Target, a retrotransposon gag family protein: PRVDYAKAIAGRHPPTYAGEEDPVILEEWIRTFDKLLDAVNCPADQRISSAVYYLTKAADNWWTTEGPDLLQDPEFDWEDFKTALRAQFYTERIRGIMCEEFLRLKQKGGSIQEYYAKYVELLRFAQDIVPDERSKARRFVRGLDWENRRALAPFMCATLKEAYERASDHYQVQV

Starting minibinder: WKEKIVELVKKLYKEKKENGEDIEEFDEDDENEFKAILQAIKKLYEEGGKERAIDFASEQLPELNRKELEEMIKLLEQ

The two are predicted to dock like this:
């Protein structure tokens, strides 16, 4: 009566991760596998074991070498696995570059939608900088072009989503 | 060292405001965000030297002039 999650997952043709040190590649793999595990209702205690089957090359080598030690903690779960994977394959140099890009990001005459999309993409590298929704919203507004920033500042938006929605509404009125 | 640099920046913003410059206050939210950024500035200094650190810092603190940014960066050397 047990669901065969390995078979269910394999039937969805999951991607492999070879340990590429490109954070876009790693984050896409993580995002895809998150969705896949949710779609098959994979139990929490089987998520790591299901996902590691699709690690190849350097990523497989890393898990073979370090995985047993990490799993000694009985509370080590899927979220911890994703954190460890990021720590291993986001080189300190690459993580620094991405964080620096976040810190330099401004609207600079671009669309609100394009600015927002890039802002959200880079957020994971800047959790120390903007650890909560208010700080995410505050920095987002401060990166808008002056006209938009001036319009939104009085609202003191509490969440990033609120800031984006207000910026988009204001921009459409101006156009 | 972070606290020392934050206090310098607060002082500089206060002096600019007292001199009549139209700048926003460097409030508690600015302090917290800047503390988090300071590690990145220090790393840029160590890897790329003074000029790269100043260039990056000027983007984060556009109200500060070069002399003020150099004063700030000098504290990183300690």
């Amino acid at each position: 009566p047990r669901v065969d999650y390995a078979k269910a997952i394999a039937g969805r043709h999951p991607p492999t991760y070879a340990g590429e040190e490109d954070p876009v590649i790693l984050e896409e793999w993580i995002r895809t596998f998150d969705k896949l595990l949710d779609a098959v209702n994979c139990p929490a205690d089987q998520r790591i074991s299901s996902a590691v089957y699709y690690l190849t090359k350097a990523a497989d080598n890393w898990w073979t070498t370090e995985g047993p030690d990490l799993l000694q903690d009985p509370e080590f779960d899927w979220e911890d696995f994703k954190t460890a994977l990021r720590a291993q394959f986001y080189t300190e140099r690459i993580r620094g570059i991405m964080c620096e890009e976040f810190l330099r990001l401004k609207q600079k005459g671009g669309s609100i939608q394009e600015y927002y999309a890039k802002y959200v993409e880079l957020l994971r590298f800047a959790q120390d900088i903007v650890p909560d929704e208010r700080s995410k919203a505050r920095r987002f507004v401060r990166g808008l072009d002056w006209e938009n920033r001036r319009a939104l500042a009085p609202f003191m938006c509490a969440t990033l989503k609120e800031a984006y929605e207000r910026a988009s509404d204001h921009y459409q009125v101006q156009v | 060292w972070k606290e020392k640099i934050v206090e310098l920046v607060k002082k500089l913003y206060k002096e600019k405001k007292e001199n009549g410059e139209d700048i926003e206050e460097f409030d508690e939210d600015d302090e917290n965000e800047f503390k988090a950024i300071l590690q990145a500035i220090k790393k840029l200094y160590e890897e790329g030297g003074k000029e790269r650190a100043i260039d990056f810092a000027s983007e984060q603190l556009p109200e500060l002039n070069r002399k003020e940014l150099e004063e700030m960066i000098k504290l990183l050397e300690q």

The mostly helical target site had a hydrophobic patch, Leu103 and Ile129, bordered by Glu92, Glu100, Arg104 and a basic cluster of Arg138, Arg139 and Arg142. The binder met it with helices 2 and 3 and a loop. Below, residues numbered up to 78 are the binder's, and higher numbers are the target's. All structures and changes in binding were predicted by computation, and none was checked experimentally.

The first trial made the replacement Ile37Leu in helix 2, where isoleucine lay against Leu103 and Ile129. Predicted affinity fell, so the starting design remained the parent sequence, the best so far and the basis for the next trial. Leucine kept only the Leu103 contact, suggesting that isoleucine's branching fitted the patch better.

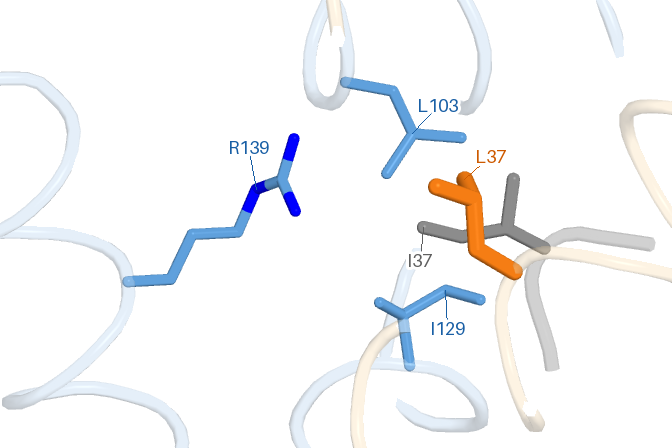
Ile37Leu beside Leu103, Ile129 and Arg139, with the old side chain gray, the new one orange and target residues blue. The close-ups each come from a single predicted structure, whose polar contacts are dashed; a bond that most other predictions lack is treated as absent in the text.

Arg52Phe, in helix 3, replaced an arginine salt-bridged to Glu100. Predicted affinity was about the same, and the parent sequence stood. Phenylalanine found no lasting contact, so the bridge probably contributed little.

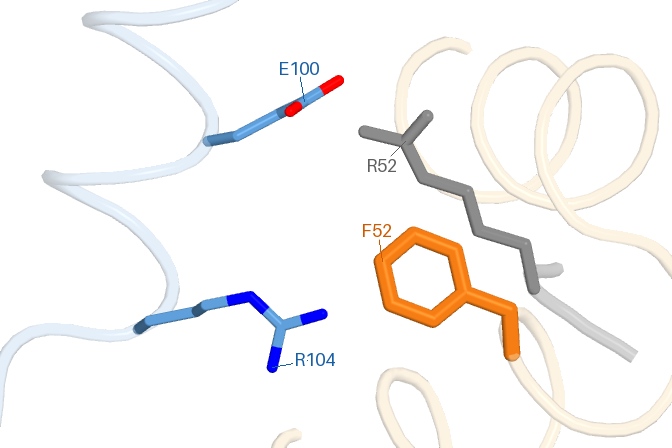
Arg52Phe with target Glu100 and Arg104.

Phe56Leu exchanged a helix 3 ring that rested on Glu100, Leu103 and Arg104. The replacement was computed to be favorable and entered the parent sequence. Leucine still met Leu103 and Arg104 but not Glu100, and the smaller aliphatic group may have settled more easily there.

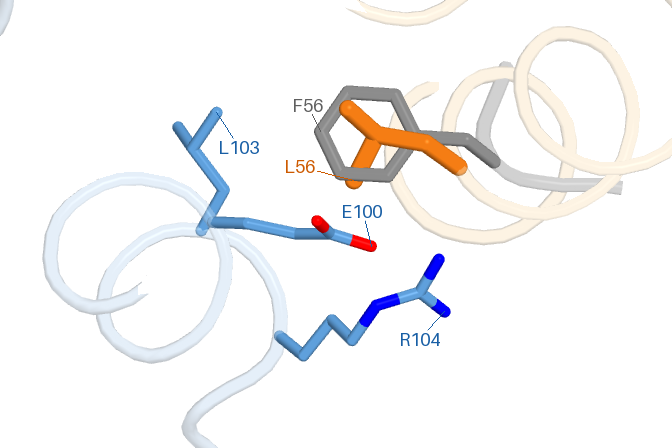
Phe56Leu with target Glu100, Leu103 and Arg104.

Asp30Gln neutralized a helix 2 residue that paired with Arg138 and Arg142. Predicted affinity hardly moved, and Asp30 stayed. Glutamine only grazed both arginines, and Glu24 lost its bridge to Arg142, but Glu33 gained one, which may have compensated.

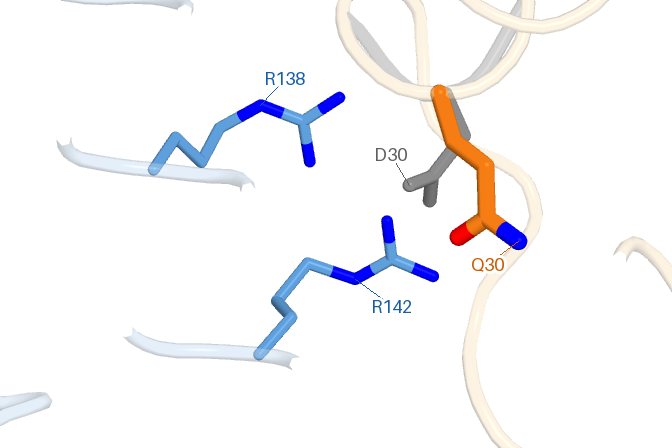
Asp30Gln with target Arg138 and Arg142.

The next trial combined Asp30Ser, Leu44Tyr, Arg52Tyr and Gln60Leu. Asp30 had bridged Arg138 and Arg142, Leu44 and Arg52 had contacted Glu100, and Gln60 had hydrogen-bonded to Arg139 and the Leu103 backbone. Predicted affinity decreased sharply, and the set was dropped. The binder shifted, with Tyr44 hydrogen-bonding to Glu100 and Arg104, Ser30 scarcely reaching Arg138, and Tyr52 lacking a steady partner. Leu60 lay on Leu103 and Arg104 but could not supply glutamine's hydrogen bonds, one plausible cost among several.

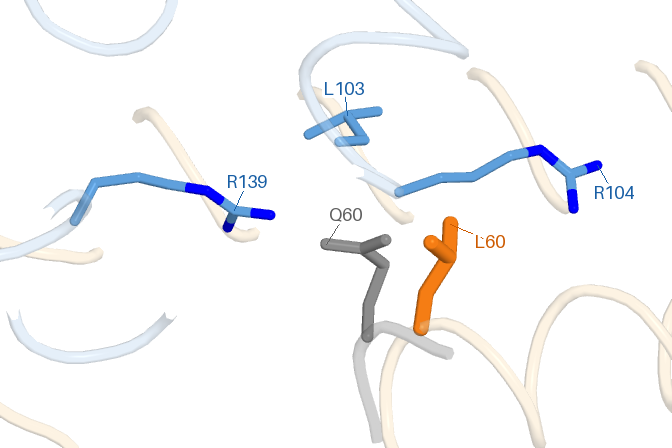
Gln60Leu with target Leu103, Arg104 and Arg139.

Asp27Ser and Ala40Val changed a loop aspartate bridged to Arg138 and a helix 2 alanine that just reached Leu103. Predicted affinity rose, and both were carried forward. Ser27 gave up the bridge, while Val40 sat against Leu103. Fuller coverage of the hydrophobic patch was the likely gain, though this trial did not separate the two.

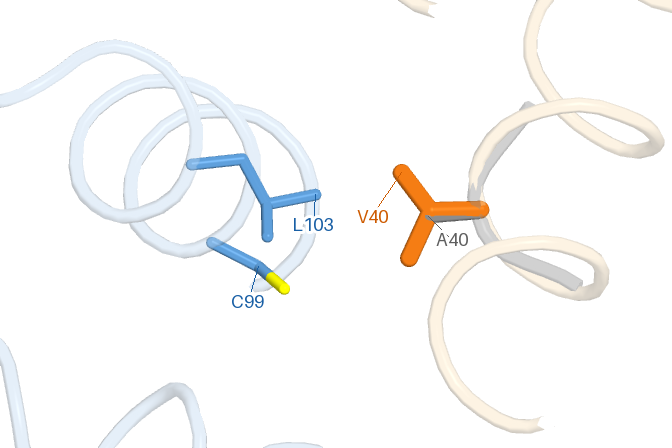
Ala40Val with target Cys99 and Leu103.

Glu33Lys, Ala36Lys, Val40Ala and Asp55Ser came together. Glu33 had paired with Arg138 and Arg139, and Asp55 with Arg104, while Ala36 touched Ile129 and Val40 touched Leu103. The combination was computed to be strongly unfavorable and was discarded. The binder could not be placed reliably, so new contacts were unknown. Lysines near the arginine cluster may have added repulsion to the loss of bridges and packing.

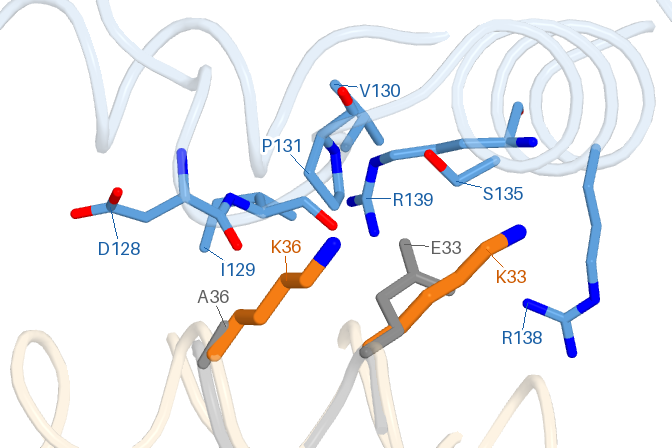
Glu33Lys and Ala36Lys, overlaid on the parent's pose, with target Ile129, Arg138 and Arg139.

Another trial joined Val6Ile, Glu24Asp, Val40Tyr and Leu56Phe. Val6 had no stable target contact, Glu24 bridged Arg142, Val40 met Leu103, and Leu56 met Leu103 and Arg104. Predicted affinity decreased, leaving the parent sequence in place. Both rings kept those partners, but Ile6 and Asp24 had none, and the packing of Leu44 on Glu100 and Gln60 on Leu103 was lost. The shorter acid may have lacked reach, and the rings may have crowded their neighbors.

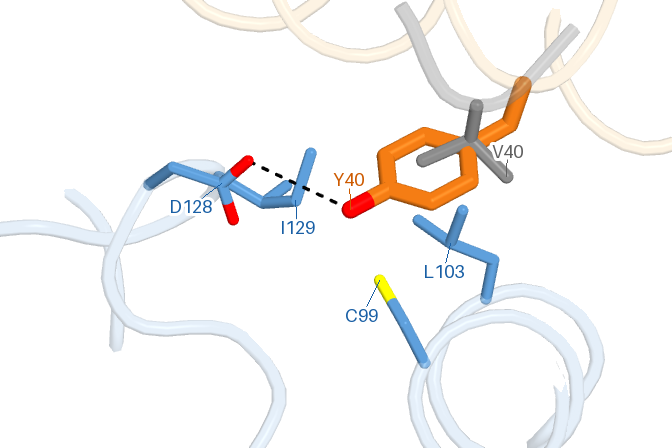
Val40Tyr with target Cys99, Leu103, Asp128 and Ile129.

Glu33Asp, Ile37Leu, Asp55Asn and Glu59Arg altered the acid facing Arg138 and Arg139, the isoleucine on the patch, the acid facing Arg104, and a glutamate brushing Arg104 and Lys106. Predicted affinity fell steeply, and none was kept. No dependable binding arrangement emerged. Shortening one acid, removing two and adding an arginine probably matched this basic surface poorly.

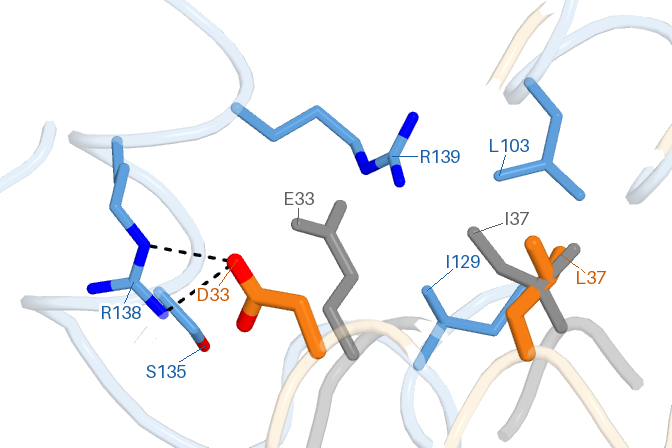
Glu33Asp and Ile37Leu with target Leu103, Ile129, Arg138 and Arg139.

Leu12Phe and Asp22Tyr, at positions without steady target contacts, accompanied Ile37Leu on the patch and Leu44Phe against Glu100. This set was computed to be unfavorable and was not adopted. The new residues had the same partners as the old, but Val40 and Gln60 no longer packed against Leu103, nor Leu56 against Arg104. Altered shapes at 37 and 44 may have loosened the surrounding fit.

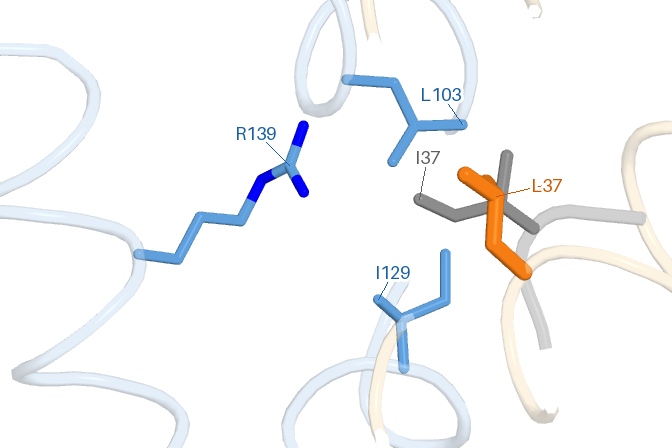
Ile37Leu with target Leu103, Ile129 and Arg139.

Glu59His replaced the helix 3 glutamate that skimmed Arg104 and Lys106. With predicted affinity essentially unchanged, the parent sequence was retained. Histidine leaned on Arg104, apparently for little net benefit.

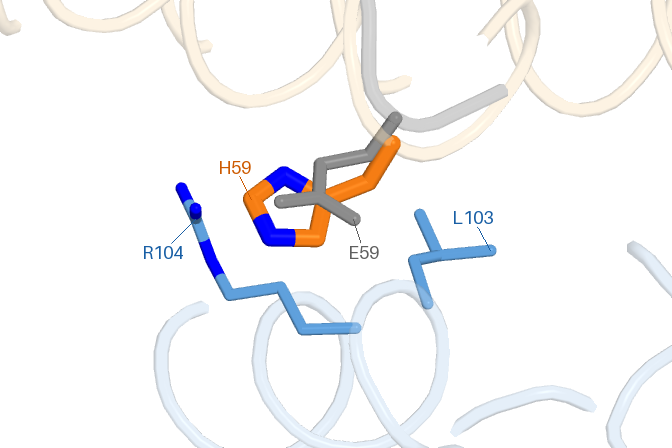
Glu59His with target Leu103 and Arg104.

Asp30Glu, Leu44Val, Glu59Asp and Gln60Arg followed. Asp30 had engaged Arg138 and Arg142, Leu44 had touched Glu100, Glu59 had grazed Arg104 and Lys106, and Gln60 had linked Leu103 and Arg139. A large decrease in predicted affinity ruled the set out. The binder's placement was uncertain, but an arginine at 60 could have been repelled by Arg139.

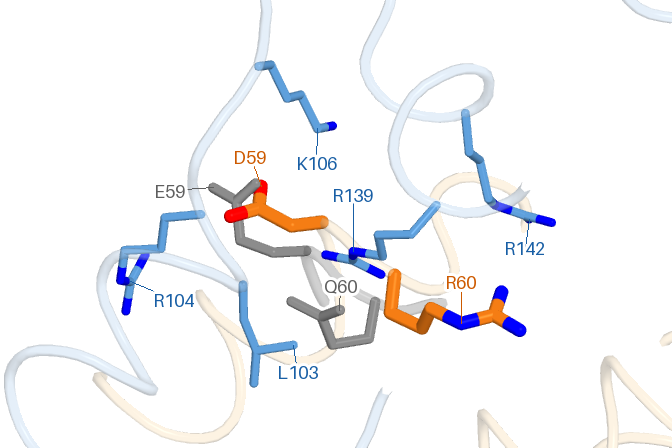
Gln60Arg and Glu59Asp with target Leu103, Arg104, Lys106 and Arg139.

Ile37Leu, Val40Tyr, Leu44Phe and Asp55Asn changed two residues on the patch, one against Glu100 and one bridged to Arg104. Predicted affinity fell, and the parent sequence stayed. Tyr40 spread over Cys99, Leu103, Asp128 and Ile129 and hydrogen-bonded to Asp128, while Leu37 and Phe44 kept the earlier partners. At Arg104, Asn55 offered a hydrogen bond in place of the salt bridge and Leu56 lost contact, which perhaps outweighed the additions.

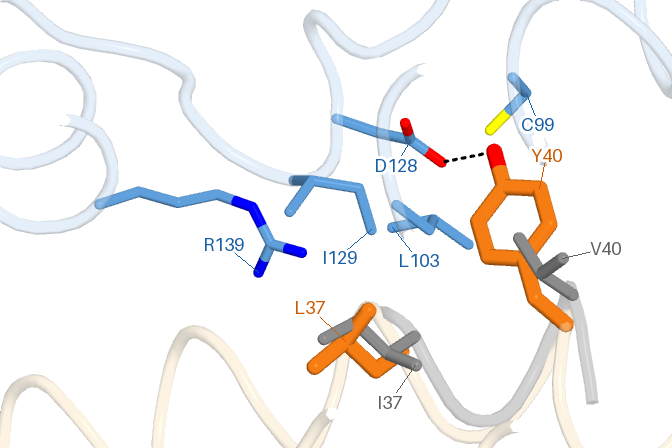
Val40Tyr and Ile37Leu with target Cys99, Leu103, Asp128 and Ile129.

Ser27Asp and Glu59Asn replaced residues in glancing contact, the first with Arg138 and the second with Arg104 and Lys106. The pair was computed to be roughly neutral and was set aside. Asp27 restored its bridge to Arg138, and Asn59 brushed Leu103 and Arg104, suggesting that neither interaction mattered much.

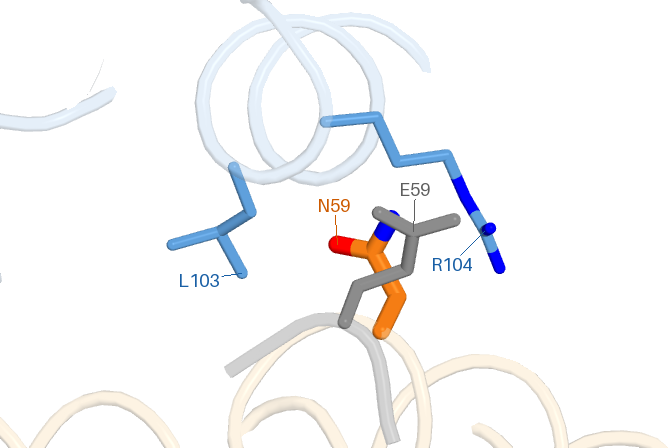
Glu59Asn with target Leu103 and Arg104.

Glu59Asn was then tried alone, again removing the acid near Arg104 and Lys106. Predicted affinity held level, and the parent sequence did not change. Asparagine made the same faint contacts. Comparison with the preceding trial implied that position 27 was indifferent to serine or aspartate, pointing to Val40 as the source of the earlier gain.

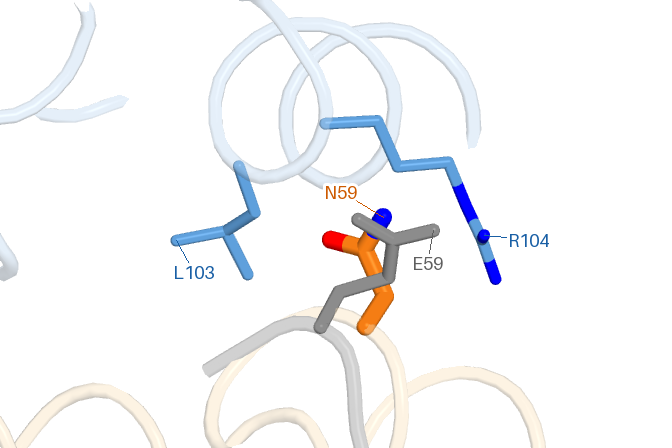
Glu59Asn beside target Leu103 and Arg104.

Trp1Met, Asn32Gln and Lys50Val, all at positions lacking steady target contacts, were combined with Glu59Asn near Arg104 and Lys106. Predicted affinity increased, and all four joined the parent sequence. The first three still had no partner, Asn59 remained marginal, and Asp55 now lay near the like-charged Glu100. These contacts did not explain the gain.

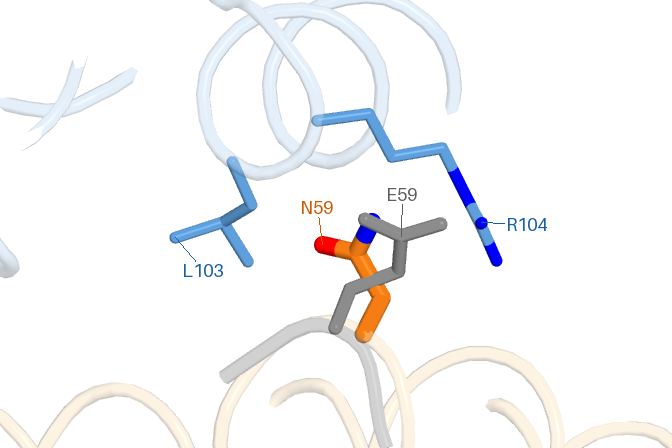
Glu59Asn near target Leu103 and Arg104.

Asp29Trp, Glu33Tyr, Asp55Ser and Asn59Gln were tried together. Asp29 had rested on Arg138, Glu33 had bridged Arg138 and Arg139, Asp55 had bridged Arg104, and Asn59 had brushed Leu103 and Arg104. The set was computed to be highly unfavorable and was rejected. Both rings lay against the arginine cluster, Tyr33 hydrogen-bonded to Arg139, and Ser55 and Gln59 did so to Arg104. These contacts probably could not repay the lost salt bridges, including that of Glu24 to Arg142, and the lost bond from Gln60 to Arg139.

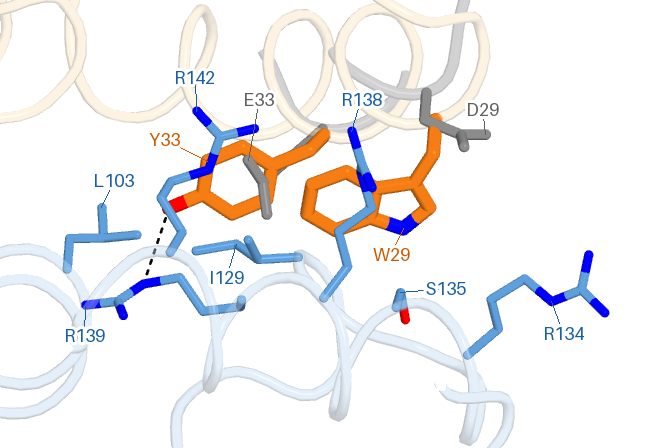
Glu33Tyr and Asp29Trp with target Ile129, Ser135, Arg138, Arg139 and Arg142.

The best design carried Trp1Met, Asp27Ser, Asn32Gln, Ala40Val, Lys50Val, Phe56Leu and Glu59Asn, and its predicted affinity was far above that of the start.

Final sequence: MKEKIVELVKKLYKEKKENGEDIEEFSEDDEQEFKAILQVIKKLYEEGGVERAIDLASNQLPELNRKELEEMIKLLEQ

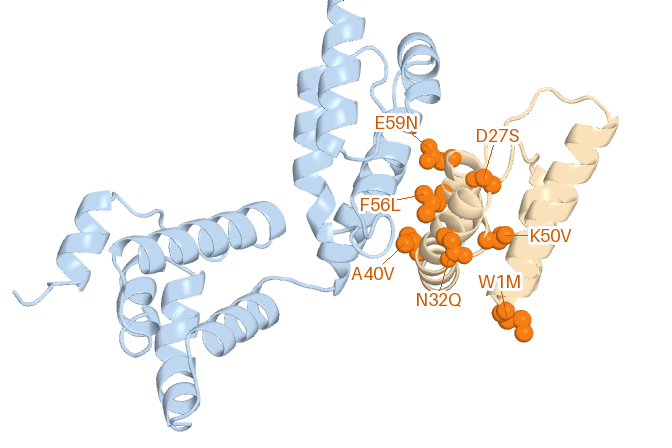
The final complex, with the target pale blue, the binder pale orange and side chains that differ from the start as orange spheres.

Overall, the predictions favored compact aliphatic side chains over target Leu103 and Ile129: Ile37, Val40 and Leu56, flanked by Ala36 and Leu44. Around them, they favored keeping Glu24 and Glu33 toward the arginine cluster, Asp55 toward Arg104, and Gln60 bonded to Arg139 and the Leu103 backbone, although these were changed only in combinations. The individual salt bridges from positions 27, 30 and 52 appeared dispensable, and position 59 tolerated histidine or asparagine. The predictions argued against leucine at 37 and phenylalanine at 56. Less directly, they disfavored large rings at 40 and 44, positive charge at 33, 36 or 60, and trading several interface acids for neutral residues, even when new contacts formed.